Nanobody variants against bacterial methionine--tRNA ligase

The target is a bacterial methionine--tRNA ligase, possibly a single domain of it: METITYDDFAKLNIRIGTIVSVETIEGADKLLKLMVDVGEEAPRQILSGIRTFFEDPQELVGKQCPFLINLAPRTIRGLESNGMILAAGDNETFSLLHPAKPLPHGTEVH

The starting binder is a nanobody, numbered sequentially along its chain: QVQLQESGGGLVQAGGSLRLSCTTSGRTSTLRALSWFRQAPGEEREFVGAIRVRGGSTDYADSVKGRFTISRDNAKNTFYLQMNSLKTEDTAVYYCAAAHWFFFGEPEMQDYWGQGTQVTVSS

Predicted structure:
Amino acid sequence: METITYDDFAKLNIRIGTIVSVETIEGADKLLKLMVDVGEEAPRQILSGIRTFFEDPQELVGKQCPFLINLAPRTIRGLESNGMILAAGDNETFSLLHPAKPLPHGTEVH
Amino acid sequence: QVQLQESGGGLVQAGGSLRLSCTTSGRTSTLRALSWFRQAPGEEREFVGAIRVRGGSTDYADSVKGRFTISRDNAKNTFYLQMNSLKTEDTAVYYCAAAHWFFFGEPEMQDYWGQGTQVTVSS
Repeated sequence: METITYDDFAKLNIRIGTIVSVETIEGADKLLKLMVDVGEEAPRQILSGIRTFFEDPQELVGKQCPFLINLAPRTIRGLESNGMILAAGDNETFSLLHPAKPLPHGTEVH
Repeated sequence: QVQLQESGGGLVQAGGSLRLSCTTSGRTSTLRALSWFRQAPGEEREFVGAIRVRGGSTDYADSVKGRFTISRDNAKNTFYLQMNSLKTEDTAVYYCAAAHWFFFGEPEMQDYWGQGTQVTVSS
């Protein structure tokens, strides 16, 4: 197993974000467009491949999750994605992660 | 960097089987997904299936579910596409791809591509 240093970990900017809105994307059955409040002046747009895990993706609105916010932007189907939701598991074991109690938007994860 | 090389393409009759291989080399430790795509003439690249590097779970396009299987041999740094019950509409150039992301299906999410191998299914 390859190890990292604390300096490597310190490069990650992980924040508690609140999902403000969720949209599906036409032609992309596995993607959701999330607008996420990470304590900045406006919510961020983040695309995530979690569509299939939620019967009704609108249930995500208002939930808090950890987000990596200093990932280089990517464009997918003409939409910019500015970060990544952190989650656990896959197909049979998938779960979002939530703080044990509500936190201010943008609270640092360390 | 990561290099990918496909092999195993060829001509096969409808109803037949073929196994494609993709050998990976270079800095592979940060990869999260290994995928197969295909492209018929005049069409865009189409997702075929993928395998997660960690955990080994797979996902497939609806058009190939039940007929195609992806597997890995880590000792050989190789992953495979087993294609059974082939149809003429499976004719395409098949590409292997690799990515640092943990979701699949989008060509724009792939970080590395092989050169492609032709599969031709005759009636």

All structures and effects on binding described here come from computational prediction, and none from a laboratory measurement.

The first design makes the substitution F102L in the binder's CDR3, and predicted binding is essentially unchanged. Phe102 has no consistent contact with the target, and Leu102 only grazes the target's Gly89, so there seems to be little to gain or lose here. The starting sequence remains the parent, the best design so far and the one on which the next is built.

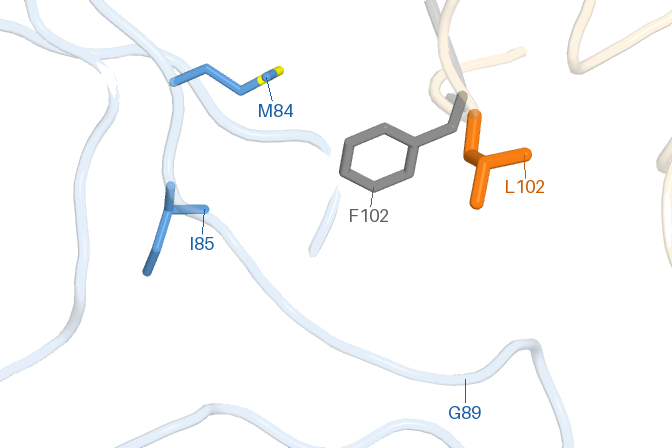
F102L, with the old side chain in gray, the new one in orange and the target's Met84, Ile85 and Gly89 in blue. These views use one predicted model apiece and draw its polar contacts as dashes; some don't hold up in repeat predictions, and the text doesn't count them.

With E108I, also in CDR3, predicted binding is reduced. Glu108 rests against the target's Ile76 and hydrogen bonds to the backbone of its Arg77. An isoleucine side chain cannot form that bond, which may explain the loss, but the variant is not placed reliably enough to read its contacts. Glu108 stays.

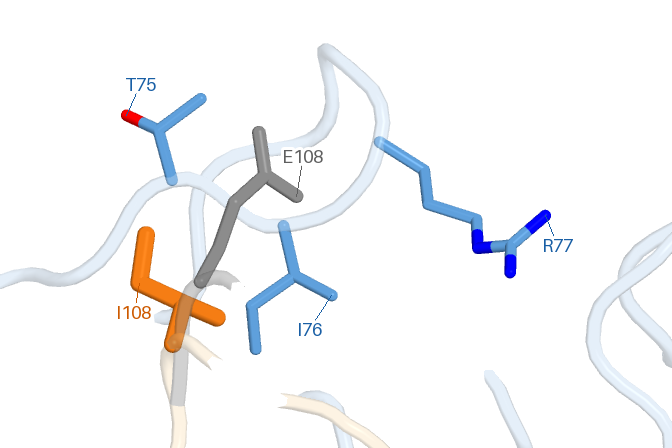
E108I beside the target's Thr75, Ile76 and Arg77.

F103Y leaves predicted binding about the same. Phe103 in CDR3 lies against the target's Gly49, and tyrosine keeps that contact while also reaching Ile50 and Phe53. The site appears to have room for the hydroxyl, but touching more of the target brings no clear advantage, and the parent keeps phenylalanine.

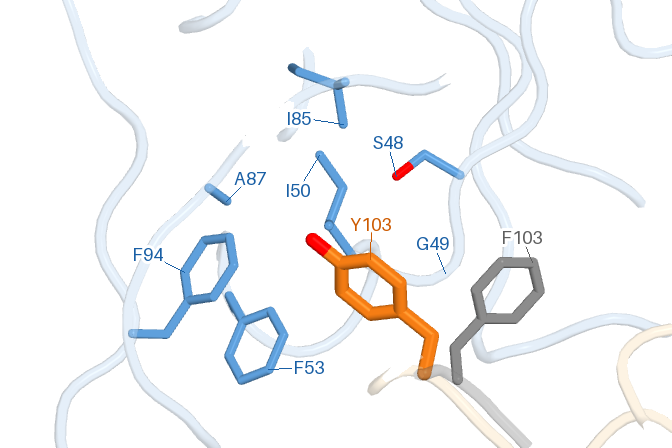
F103Y among target residues that include Ser48, Gly49, Ile50 and Phe53.

The CDR3 substitution M109A improves predicted binding. Met109 hydrogen bonds through its backbone to the target's Arg74 and leans on Ile76. Alanine keeps the bond and gives up the packing, while the binder's Phe103 gains contact with the target's Leu47 and Ile76. In this setting, the smaller side chain may let the aromatic ring settle against those hydrophobic strand residues. This design becomes the parent.

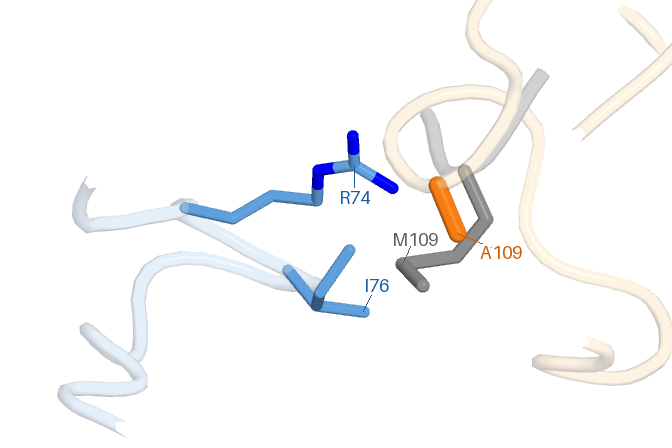
M109A with the target's Arg74 and Ile76.

The next design combines W101I with the reversion A109M, and predicted binding is improved. Ile101 in CDR3 sits against the target's Met84, as tryptophan does. Met109 keeps the backbone bond to the target's Arg74 and adds packing against Arg74 and Ile76, and the binder's Glu108 gains its own backbone bond to Arg74. The result is the new parent. It differs from the start only by W101I, which suggests that compact, branched isoleucine suits the Met84 site better than a broad indole ring.

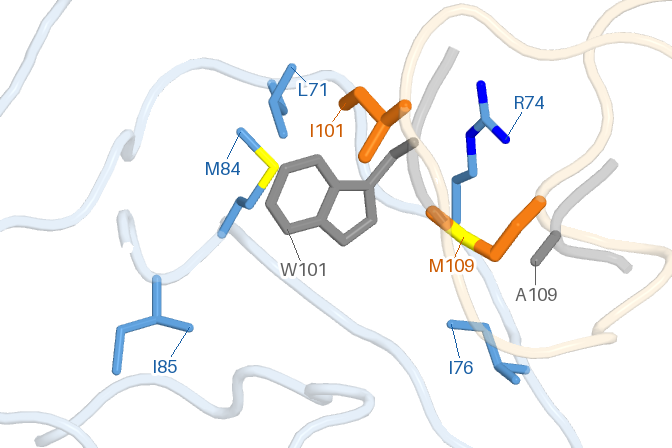
W101I and A109M near the target's Leu71, Arg74, Ile76, Met84 and Ile85.

When R52K in CDR2 is paired with D111Y in CDR3, predicted binding is greatly reduced. In the parent, Arg52 lies against the target's Asp90 and Asp111 forms a salt bridge with its Arg74. The variant has no dependable modelled position. Lysine preserves a charge whereas tyrosine removes one, so the salt bridge is a plausible cause, but the two effects cannot be separated. Neither substitution is kept.

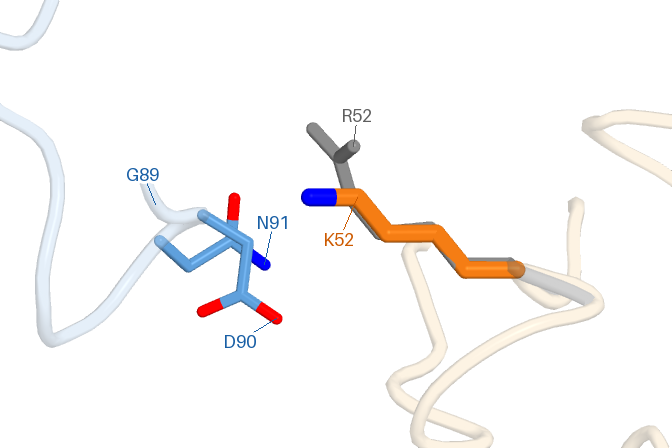
R52K, with the variant laid onto the parent's pose, near the target's Gly89, Asp90 and Asn91.

E106D together with E108A sharply reduces predicted binding. Glu106 in CDR3 runs along the target's Leu31, Ile76 and Arg77 and pairs with the charge of Arg77, while Glu108 contacts Ile76 and, through its backbone, Arg74. Shortening both side chains probably strips packing from around Ile76, although the variant's placement is too uncertain to confirm this. The parent keeps both glutamates.

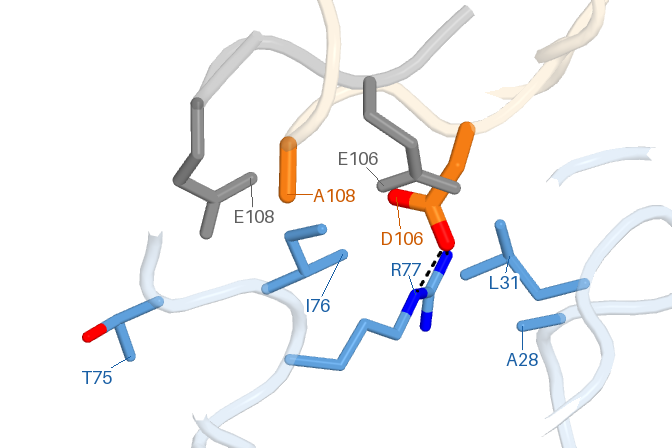
E106D and E108A with the target's Ala28, Leu31, Thr75, Ile76 and Arg77.

For the CDR3 pair I101R and Q110Y, predicted binding is reduced. Arg101 still meets the target's Met84, and position 110 only brushes its Arg74 as either residue. The losses lie elsewhere: the binder's Ser57 gives up a hydrogen bond to the target's Asp90, and Phe103 leaves the target's Leu47 and Ile76. One or both larger side chains may shift how the nanobody sits, and the pair is dropped.

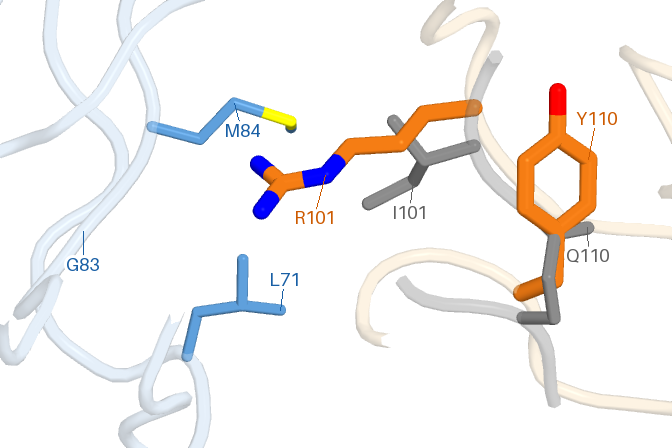
I101R and Q110Y with the target's Leu71, Gly83 and Met84.

Combining D59W in CDR2 with D111Y gives greatly reduced predicted binding. In the parent, Asp59 is just within reach of the target's Lys30, and Asp111 pairs with its Arg74. Both substitutions put a bulky, neutral ring where an acid faces a basic residue, and no reliable complex emerges. D111Y is shared with the earlier R52K design, which casts suspicion on it without isolating it. The parent stands.

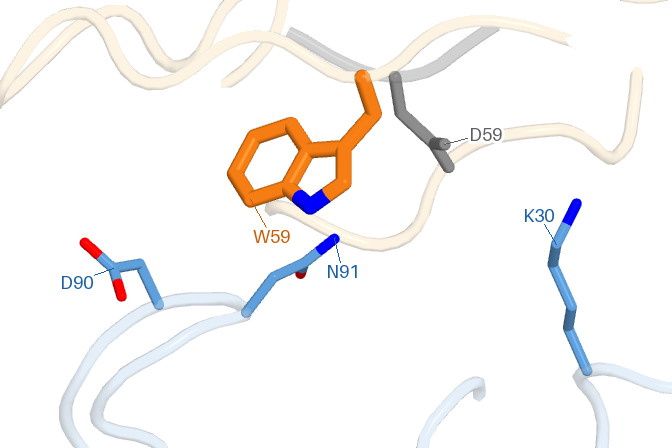
D59W near the target's Lys30, Asp90 and Asn91.

S29L in CDR1 and S57K in CDR2 together reduce predicted binding. Ser29 hydrogen bonds to the target's Glu2, whereas leucine finds no lasting partner. Lys57 replaces serine's hydrogen bond to the target's Asp90 with simple packing, and adds a salt bridge to Glu92. The new charge pair apparently does not make up for the lost hydrogen bonds, and both serines stay.

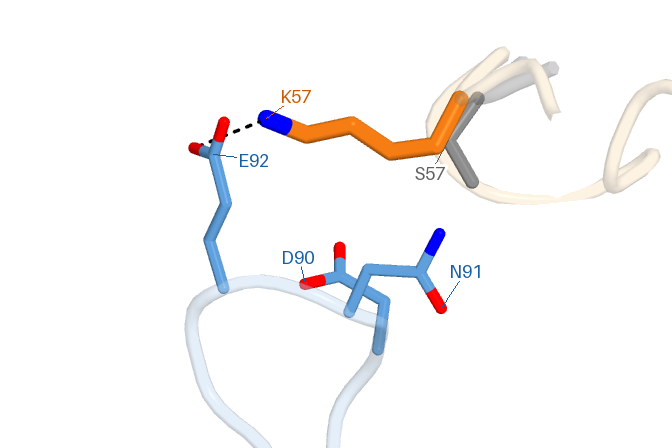
S57K beside the target's Asp90, Asn91 and Glu92.

With E106D alone, predicted binding is greatly reduced. Aspartate keeps the salt bridge to the target's Arg77 and the contact with Ile76, but no longer packs against Leu31 or Arg77. Since the charge is the same, glutamate's extra methylene seems to matter, letting it lie along the surface while reaching its partner. This substitution could by itself account for the earlier result with E108A. Glu106 is retained.

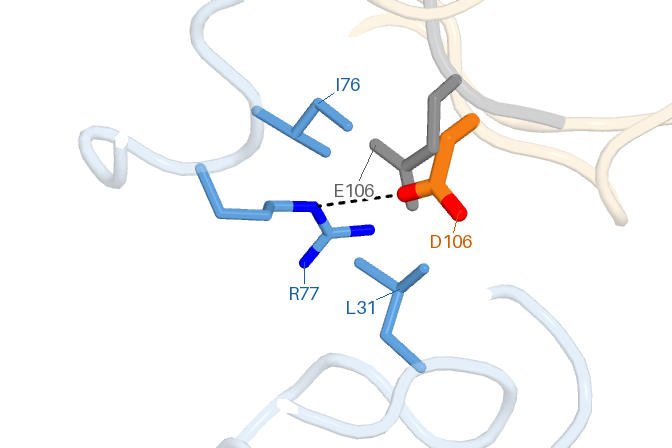
E106D with the target's Leu31, Ile76 and Arg77.

F102L is tried again, now beside Ile101, and predicted binding is improved. Neither phenylalanine nor leucine holds a steady contact with the target, and the binder's Phe104 loses its packing against the target's Lys30, so the contacts do not explain the gain. The same substitution is neutral beside Trp101, which suggests that its effect depends on the neighboring residue. Leu102 joins Ile101 in the new parent.

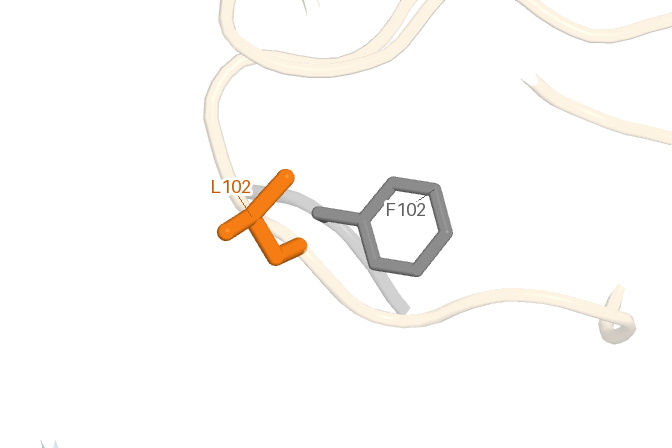
F102L, with no target residue close enough to be drawn.

A design carrying I101L and Q110L shows greatly reduced predicted binding. Leu101 still touches the target's Met84, and Leu110, like glutamine, hardly reaches its Arg74. Elsewhere some changes look helpful: the binder's Arg52 gains a salt bridge to Asp90, its Glu106 gains packing against Leu31, and its Asp62 is no longer near the like charge of the target's Asp29. However, the binder's Phe103 loses the target's Leu47 and Ser48, which may outweigh them. Neither substitution can be singled out, and neither is kept.

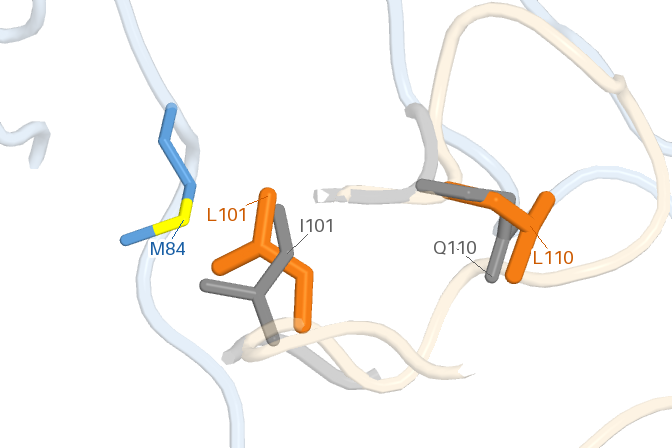
I101L and Q110L with the target's Met84.

M109Y reduces predicted binding by a wide margin. Tyrosine reproduces methionine's contacts, with the backbone bond to the target's Arg74 and packing against Arg74 and Ile76. The binder's Phe103, though, comes away from the target's Leu47, Ser48 and Ile76. A rigid ring at 109 probably crowds Phe103 in a way that alanine does not and flexible methionine can avoid. The parent keeps Met109.

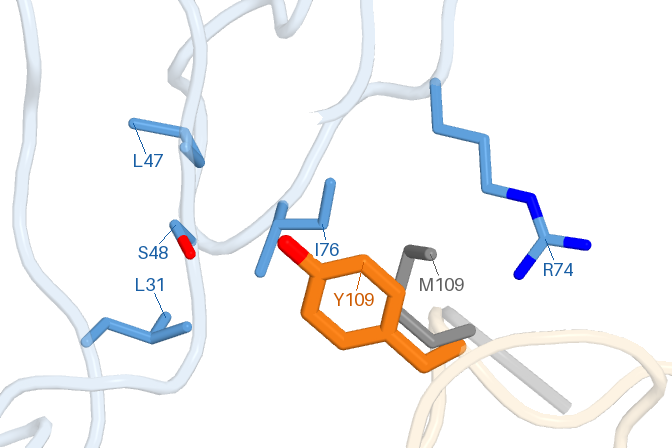
M109Y among the target's Leu31, Leu47, Ser48, Arg74 and Ile76.

With R52E and S57N in CDR2, predicted binding is reduced. Glu52 adds packing and hydrogen bonds with the target's Asn91, but puts a negative charge against Asp90, where the parent has arginine. Asn57 preserves the hydrogen bond to Asp90 and also touches the target's Glu92. The binder's Thr58 loses its backbone bond to Asn91 and its Phe103 loses Leu47, although its Asp62 is no longer close to the target's Asp29. Repulsion at Asp90 and the lost contacts may cost more than the new bonds supply. The pair is set aside.

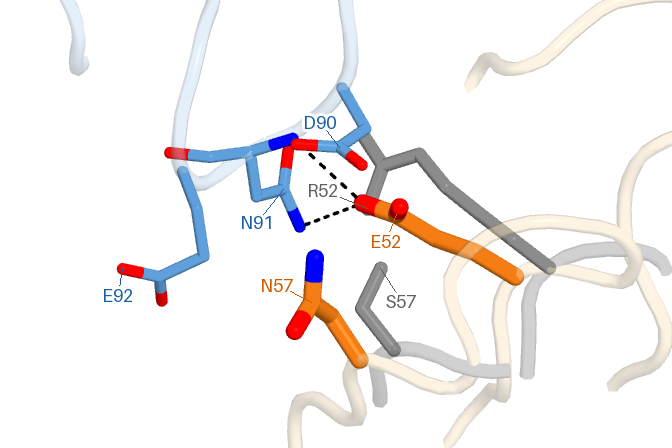
R52E and S57N beside the target's Asp90, Asn91 and Glu92.

Repeating M109A on the parent with Ile101 and Leu102 leaves predicted binding essentially unchanged. Alanine again keeps the backbone bond to the target's Arg74 and sheds methionine's packing. The binder's Glu108 trades its bond to Arg74 for one to the backbone of the target's Arg77, and its Asp62 moves clear of Asp29. Methionine's packing thus appears dispensable, but without a clear gain the parent stays as it is.

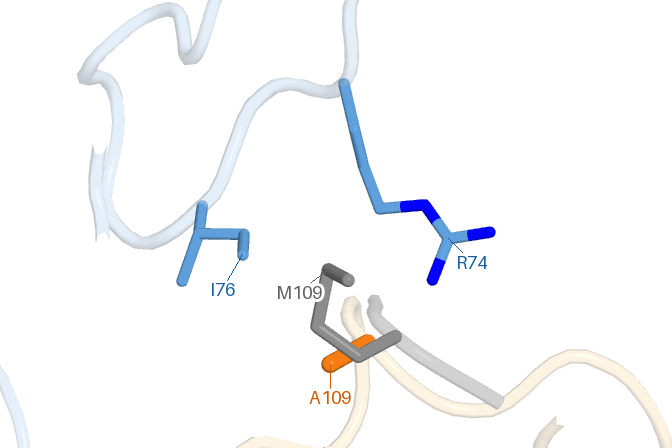
M109A next to the target's Arg74 and Ile76.

When R52S accompanies M109A, predicted binding is improved. Arg52 only rests against the target's Asp90, whereas Ser52 also hydrogen bonds to it, and Ala109 retains the backbone bond to the target's Arg74. The binder's Ser57, Phe104 and Glu106 gain packing against the target's Asn91, Lys30 and Leu31, respectively. Because M109A alone is neutral on this parent, the gain points to R52S, at least alongside Ala109. A small hydrogen bond donor may let CDR2 fit the target's loop more closely. Both substitutions pass into the parent.

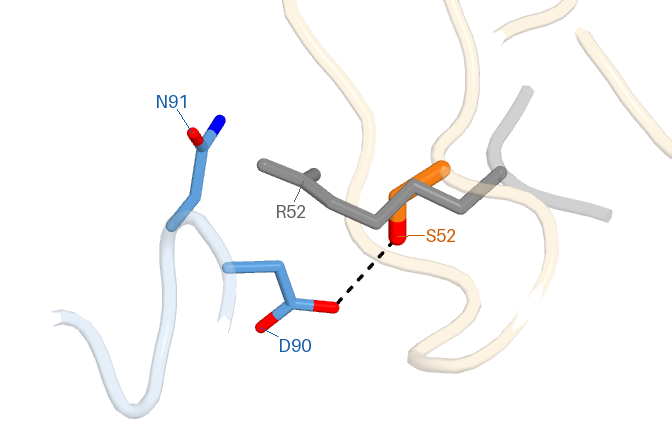
R52S with the target's Asp90 and Asn91.

Pairing L102F with E108D greatly reduces predicted binding. In this parent Leu102 lies against the target's Asp90, while phenylalanine only skims Asn91. Asp108 keeps glutamate's contact with the target's Ile76 and its bond to the Arg77 backbone, but loses Thr75. The binder's Ser52 also loses its hydrogen bond to Asp90. Either substitution could be responsible, and neither is carried forward.

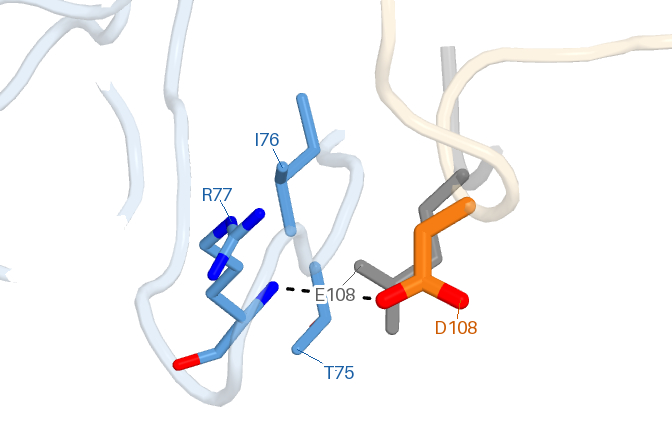
E108D beside the target's Thr75, Ile76 and Arg77.

The best design overall carries R52S, W101I, F102L and M109A, and its predicted binding is greatly improved over the start, with a confidently modelled interface. Its sequence is: QVQLQESGGGLVQAGGSLRLSCTTSGRTSTLRALSWFRQAPGEEREFVGAISVRGGSTDYADSVKGRFTISRDNAKNTFYLQMNSLKTEDTAVYYCAAAHILFFGEPEAQDYWGQGTQVTVSS

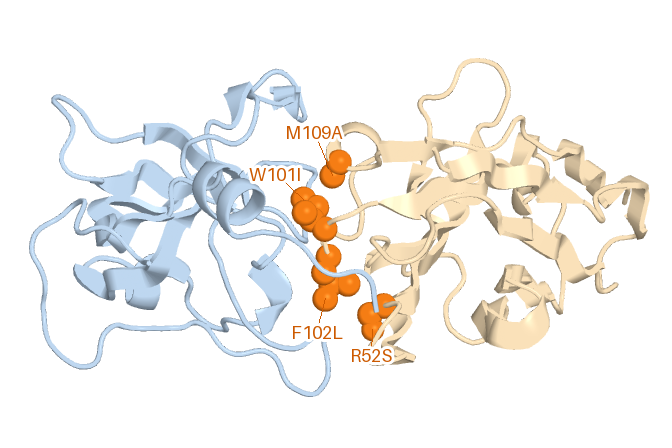
The whole final complex, with the target in pale blue, the binder in pale orange and the side chains that differ from the start as orange spheres.

Against this target, the predictions favor a CDR3 that combines hydrophobic packing with well-placed acids. The binder's Phe103 lies against the target's Leu31, Leu47, Ser48, Gly49 and Ile76, and designs that loosen this packing consistently fare worse. Position 106 needs the length of glutamate to pack while pairing with the target's Arg77. Glutamate is also preferred at 108, beside the target's Thr75 and Ile76, and Asp111 pairs with its Arg74, though that position is never changed alone. Position 109 holds Arg74 through its backbone, so alanine is enough. Isoleucine is the favored residue at 101, against the target's Met84, with leucine next to it at 102.

In CDR2, the predictions favor small polar residues facing the target's Asp90 and Asn91, with Ser52 and Ser57 bonding to the former and the Thr58 backbone to the latter. In the best design, the binder's Asp59, Phe47 and Phe104 also surround the target's Lys30, and its Arg27 pairs with the target's Glu2. The predictions argue against shortening Glu106, placing isoleucine at 108 or putting a bulky ring at 109. On the weaker evidence of paired substitutions, they also disfavor an acid facing Asp90 and aromatic residues in place of Asp59 and Asp111.